# Editing a Helical Minibinder Against a Tail Completion Protein

The starting design is a 65-residue minibinder with two helices, rich in lysine and arginine. It has no reliably modelled placement on its target, a tail completion protein.

Target sequence: MEFPDAETVVMDLLEQVAYTCTMAGPETPMPHIRVSRVGGTDDDVTDFPEVEVECFANSGAEAKSMARQCRKLIEDAAATKVNGVLIDDTGCLVGHMQIPDIDPDDRRLIATYQLLMRRH

Starting design: MDPYTKWYIKQLGILKKLHKYFKRMAKETSSKLNKKTFRRLAARKKHKIRELSRMLRKHLKKLAA

Folding the sequences together gives this model.
């Protein structure tokens, strides 16, 4: 019995906002959302994954709109099922931020969420 | 320069800036919870830098063959 894959669960939740992926390349559509598990702990019963969500867009305004939609979807997913996977709780660890002076052609917003999921 | 090499170089530059930014945020924050989160984010970016560097080297070797 294993924990649900946190990256897959978040991708399933966010695909309605834009193209979602875990790996990006030069051919990746714009706009898009990249999802990465960056940490978290577990015990015998519960997983506490930490998931980074990056919103990429052609403008800062578009990226902000995507980020707001992603946050609402993730926060509203608490105590719901996503493709049959129960999400017991969600939280925002680091809100969406734009990193200054990173690259003038790379307009991304980065946030980190924690999910709480049980073993199946 | 081919599109994949160009993309890797750009992403490595961005990752190095992100790693530096999160390290600085971890140092400057007074919140113990935020400090821990920023340290994990910095470590993840450092890991990704290593991964992409290996992928770039592998790609360049393939182009030279």

However believable, the structures and binding effects described here are computed, not measured. Each mutant is built from the running best, initially the starting design, and compared with it.

## Mutant 1: W7L and I14F

The predicted effect of W7L with I14F is unfavorable for binding. One edit removes an aromatic side chain from helix 1 and the other adds one. Neither design can be placed with confidence, so contacts cannot explain the decline. Both edits are dropped.

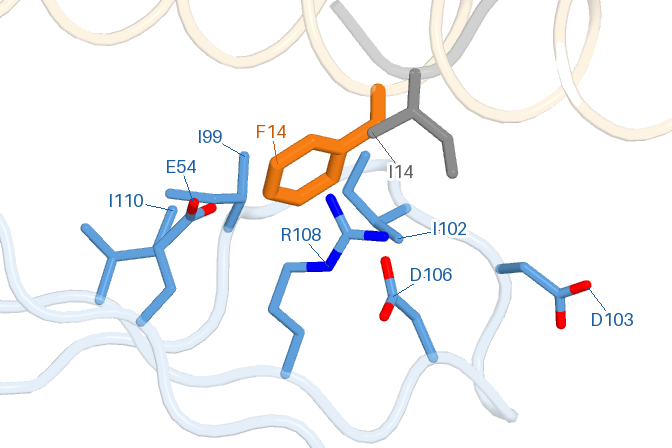
I14F, with the old side chain in gray, the new in orange, and target residues including Ile102, Asp103 and Asp106 in blue. Each close-up shows one of several predicted models, with close polar atoms joined by dashes; the description keeps to bonds found in a majority of the models.

## Mutant 2: Q11R and R40W

Consider Q11R with R40W, a pair expected to worsen binding. Helix 1 gains a positive charge, while helix 2 trades one for a bulky ring. There is still no dependable pose to interpret, and the starting design stays.

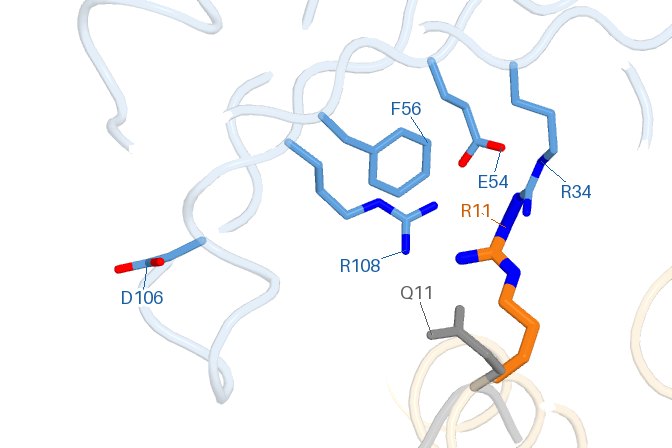
Q11R with target residues including Arg34, Asp106 and Arg108.

## Mutant 3: L41I and K48R

With L41I and K48R, predicted binding is about equal to that of the running best. A pose does emerge: binder Ile41 grazes target Val38, Glu52 and Thr112, while binder Arg48 lies near target Arg34, a potentially repulsive pairing. Neither edit is kept.

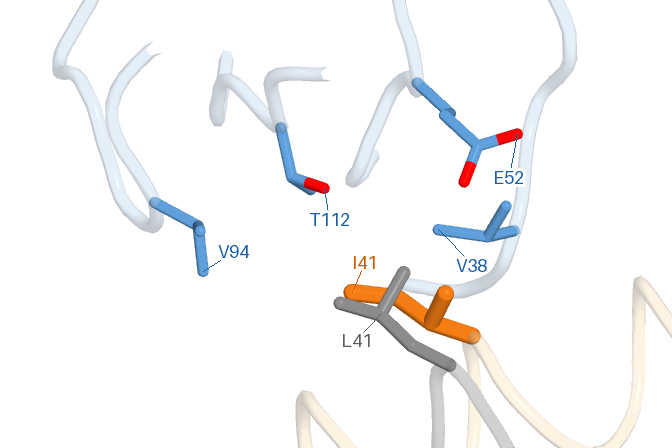
L41I with target Val38, Glu52, Val94 and Thr112.

## Mutant 4: K48Q

Provided K48Q is present, the binder's hold is predicted to tighten greatly. The design now has a defined pose, with Gln48 on helix 2 lightly touching target Arg34, Ser36, Glu52 and Glu54. Such faint contacts suggest that the benefit comes from removing a positive charge near Arg34, a charge that both lysine and arginine carry. This mutant becomes the running best.

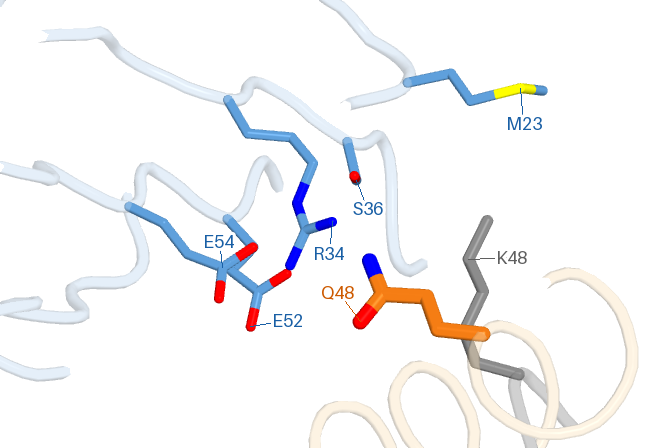
K48Q with target Met23, Arg34, Ser36, Glu52 and Glu54.

## Mutant 5: L41I

The computed effect of L41I, now made alone, is unfavorable. Binder Leu41 rests against target Glu52, whereas isoleucine only brushes Glu52 and Thr112. Binder Glu51 also loses contact with target Met23. Isoleucine branches closer to the backbone and may fit less well now that the running best has a settled pose. Leucine stays.

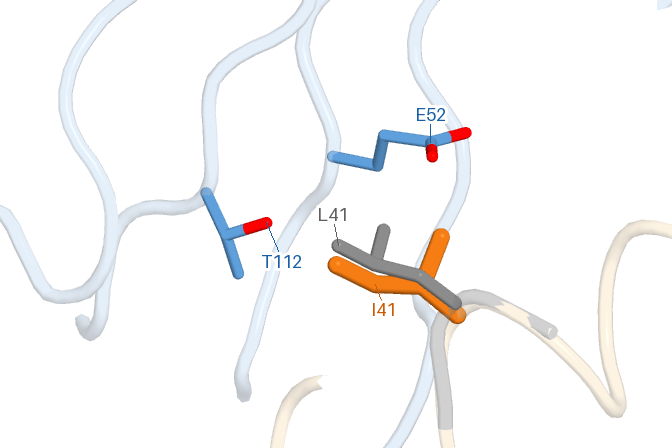
L41I with target Glu52 and Thr112.

## Mutant 6: K10Y

Consider K10Y, which is predicted to weaken binding. Lys10 on helix 1 forms salt bridges with Asp103 and Asp105 in a target loop. Tyrosine instead hydrogen-bonds to target Asp103 and Asp106, probably a poor exchange for charge pairing in so acidic a patch. Lysine is retained.

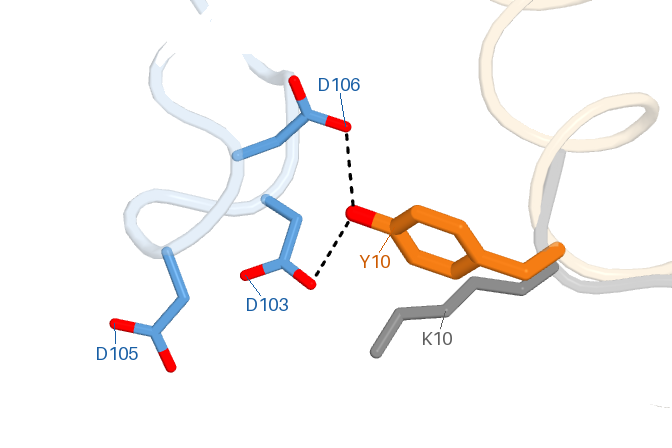
K10Y with target Asp103, Asp105 and Asp106.

## Mutant 7: R40Q and R44L

With R40Q and R44L, the modelled interface is likely better than that of the running best. Binder Gln40 still meets target Val38 but gives up arginine's contact with Gly39 and salt bridge to Glu50. Binder Leu44 loses a hydrogen bond to the backbone of target Arg37, keeps Ser36 and Val38, and adds packing against Glu52. Binder Gln48 gains a hydrogen bond to target Ser36.

A compact nonpolar side chain on these strands may outweigh the lost polar bonds, although neither edit is tested alone. Both are carried forward.

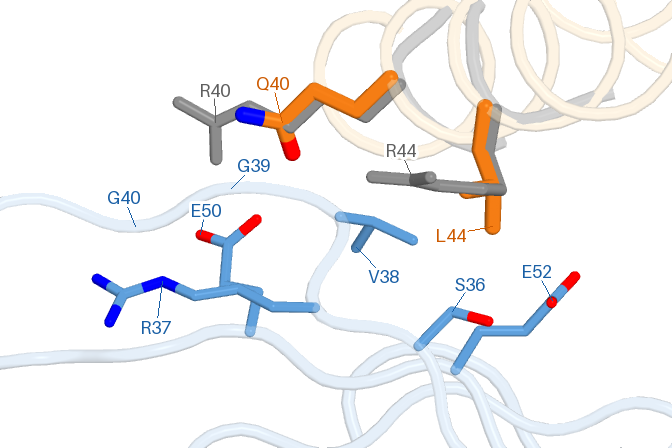
R44L and R40Q with target residues including Ser36, Val38, Glu50 and Glu52.

## Mutant 8: Q11N, K45R, H47R and H59Y

With Q11N, K45R, H47R and H59Y in place, the binder's grip is expected to tighten. Binder Arg47 hydrogen-bonds to the backbone of target Arg37, where histidine made no lasting contact. Binder Arg45, like the lysine before it, bridges target Glu52 and Glu54 while lying near Arg34 and Arg108. Binder Asn11 loses glutamine's hydrogen bond to target Arg108, and position 59 remains out of steady contact.

Elsewhere, some contacts go and others appear, including binder Tyr21 against target Pro100. The new backbone bond plausibly helps, but credit belongs to the group, and all four edits join the running best.

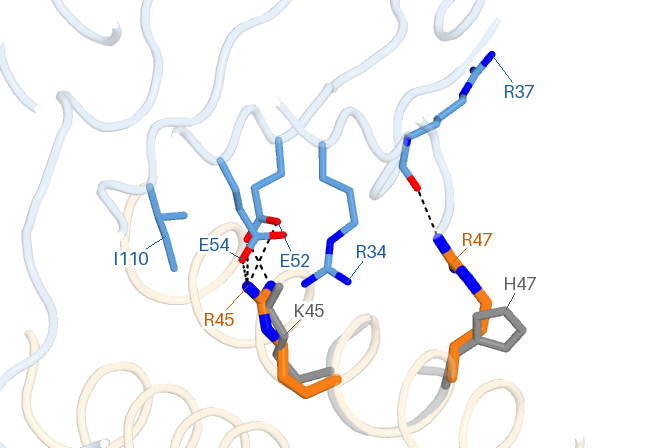
K45R and H47R with target Arg34, Arg37, Glu52, Glu54 and Ile110.

## Mutant 9: L18E and L44F

The predicted effect of L18E with L44F is strongly unfavorable. Binder Leu18 nestles against target Ile99 and Ile102. Glutamate gains a salt bridge to target Arg108, but loses Ile102 and approaches the similarly charged Glu54. Binder Phe44 keeps target Ser36 and Val38 but loses Glu52. Charge in a nonpolar patch, an oversized ring, or both could be responsible. Neither edit is kept.

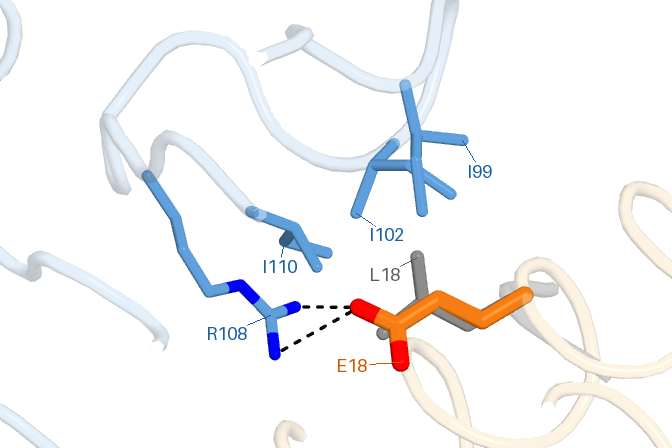
L18E with target Ile99, Ile102, Arg108 and Ile110.

## Mutant 10: Y4N

Consider Y4N, which leaves predicted binding about where it was. Binder Tyr4 lies against target Pro26 and Glu27 and hydrogen-bonds to the latter. Asparagine keeps only the proline contact, suggesting that Glu27 contributes little here. The running best keeps tyrosine.

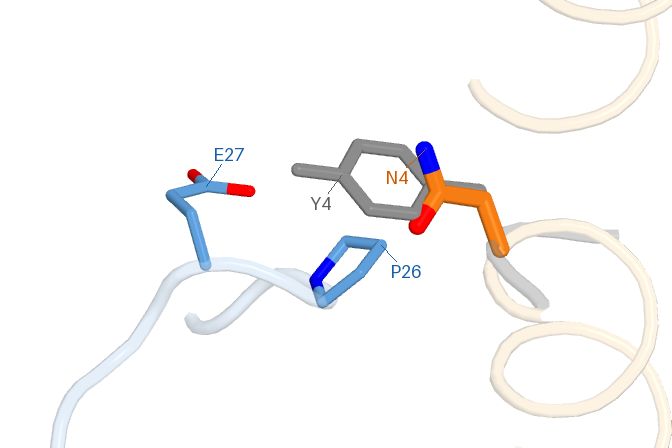
Y4N with target Pro26 and Glu27.

## Mutant 11: L15Y, Q40T, L41F and L52I

With L15Y, Q40T, L41F and L52I, the computed interface is likely far worse than that of the running best. Binder Tyr15 gains hydrogen bonds to target Arg34 and Arg108, but binder Thr40 loses the one to Glu50, and binder Ile52 loses a faint touch on Ala24. Binder Phe41 meets target Val94, Met97 and Thr112 instead of Val38 and Glu52.

Binder Thr37 and Tyr21 lose their contacts with that same Val94 and Met97, respectively, so the new ring may displace its neighbors. The cause is not isolated, and all four edits are dropped.

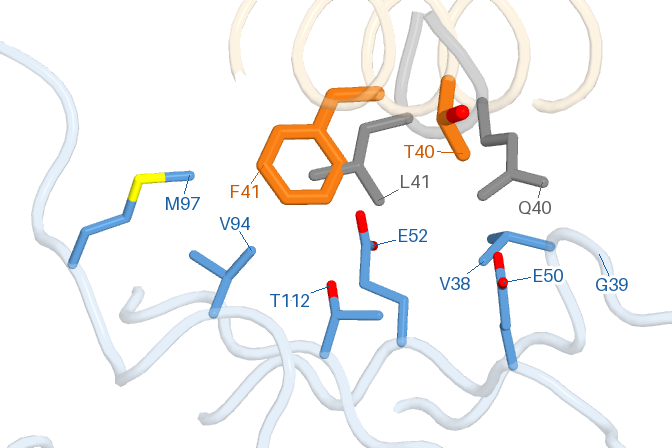
L41F and Q40T with target residues including Val38, Glu50, Val94 and Met97.

## Mutant 12: Y4R, L15K, K17S and Q40K

Once Y4R, L15K, K17S and Q40K are present, the modelled hold loosens sharply. Binder Arg4 and Lys40 form salt bridges to target Glu27 and Glu50, respectively. However, binder Lys15 brings positive charge near target Arg34 and Arg108, and binder Ser17 loses lysine's packing and backbone hydrogen bond with target Ile102. These costs may exceed the gains. The set is discarded.

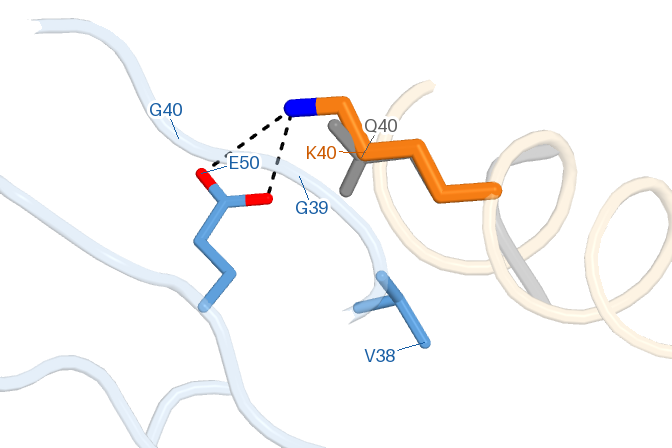
Q40K with target Val38, Gly39, Gly40 and Glu50.

## Mutant 13: K17W and L18Q

The expected effect of K17W with L18Q is highly unfavorable for binding. Binder Trp17 lies on target Pro100 and Ile102 without lysine's backbone hydrogen bond, while binder Gln18 keeps Ile99 but loses Ile102. Binder Lys10 and Ile14 also lose contacts with the target's nearby aspartates, suggesting that helix 1 sits less well along the whole loop. Neither edit is retained.

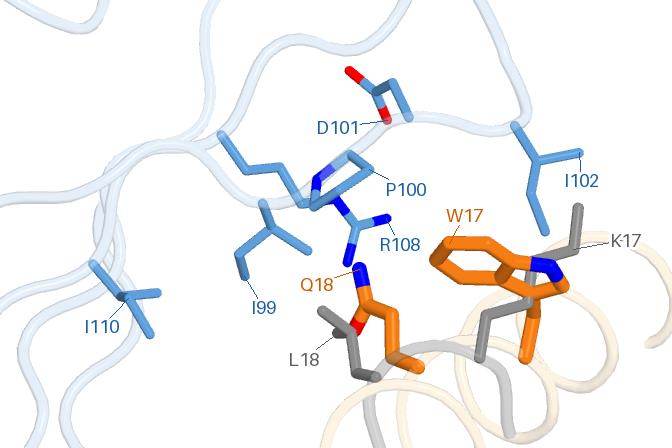
L18Q and K17W with target residues including Ile99, Pro100 and Ile102.

## Mutant 14: L33N

Consider L33N, which is predicted to leave binding essentially alone. Neither side chain at this helix 2 position touches the target consistently, which probably explains the tolerance. The running best is unchanged.

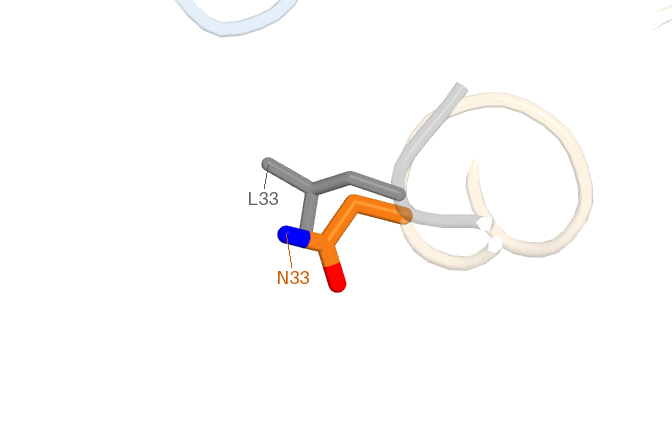
L33N, with no target residue near enough to be drawn.

## Mutant 15: W7G, L15D, Y21M and Q40F

With W7G, L15D, Y21M and Q40F, predicted binding is much worse than that of the running best, and the binder can no longer be placed reliably. Before the edits, binder Trp7 covers target Ala24, Gly25 and Pro26, and binder Tyr21 covers Met97, Ile99 and Pro100. Binder Leu15 skims target Arg34, and binder Gln40 engages Val38 and Glu50. Losing two aromatic anchors could matter, as could glycine's tendency to destabilize helices, but no single edit can be blamed. All are dropped.

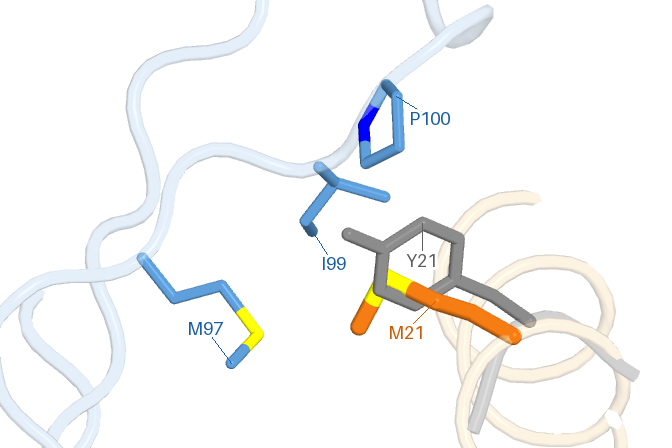
Y21M with target Met97, Ile99 and Pro100.

## Mutant 16: L41H

Provided L41H is present, the binder's hold is predicted to loosen greatly. Binder His41 hydrogen-bonds to target Glu52 and Thr112 but gives up leucine's contact with Val38. Binder Tyr21, Phe22 and Thr37 also lose packing against target Met97, Ile99 and Val94, respectively. Together with the isoleucine and phenylalanine variants, this suggests that leucine's shape matters more than added hydrogen bonds or hydrophobicity alone. Leucine stays.

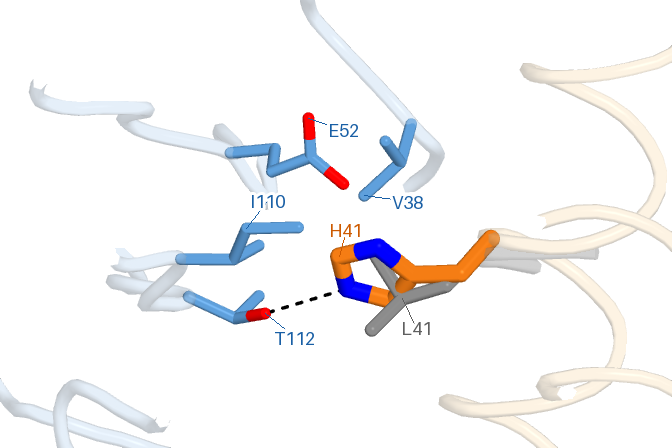
L41H with target Val38, Glu52, Ile110 and Thr112.

## What this target wants from a binder

The overall best is mutant 8, which carries Q11N, R40Q, R44L, K45R, H47R, K48Q and H59Y. It has a confidently modelled interface and far better predicted binding than the start.

Final design: MDPYTKWYIKNLGILKKLHKYFKRMAKETSSKLNKKTFRQLAALRKRQIRELSRMLRKYLKKLAA

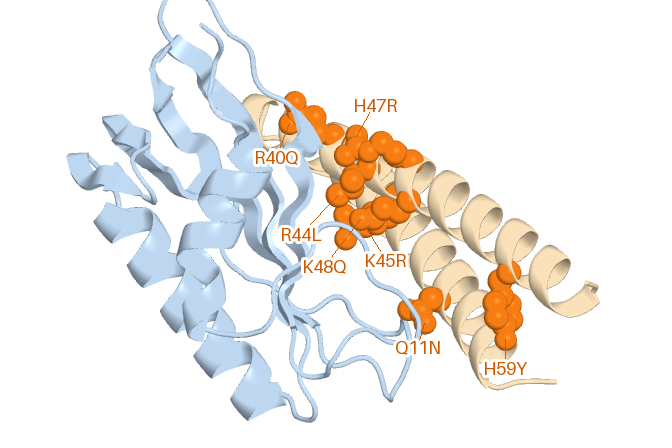
The final complex, with the target pale blue, the binder pale orange, and side chains that differ from the start as orange spheres.

Against the target's strands, the predictions favor a helix 2 with leucines at 41 and 44 over target Val38 and Glu52, and neutral glutamine at 48 near Arg34. Single edits support the choices at 41 and 48. Binder Leu44, Gln40, Arg45 (paired with target Glu52 and Glu54) and Arg47 (reaching the target backbone) are supported only in combination.

Against the target's loops, they favor a helix 1 with positive Lys10 beside the aspartates. Grouped edits also suggest keeping the binder's aromatic Trp7 and Tyr21, hydrogen-bonding Lys17 and nonpolar Leu18, alongside the packing from Ile14 and Phe22. Binder positions 4 and 33 tolerate asparagine.

The predictions argue against positive charge at binder position 48 and reshaping Leu41, and less certainly against positive charge at 15 or polar side chains at 18. New salt bridges and hydrogen bonds do not rescue predicted binding in the mutants that disrupt the surrounding packing.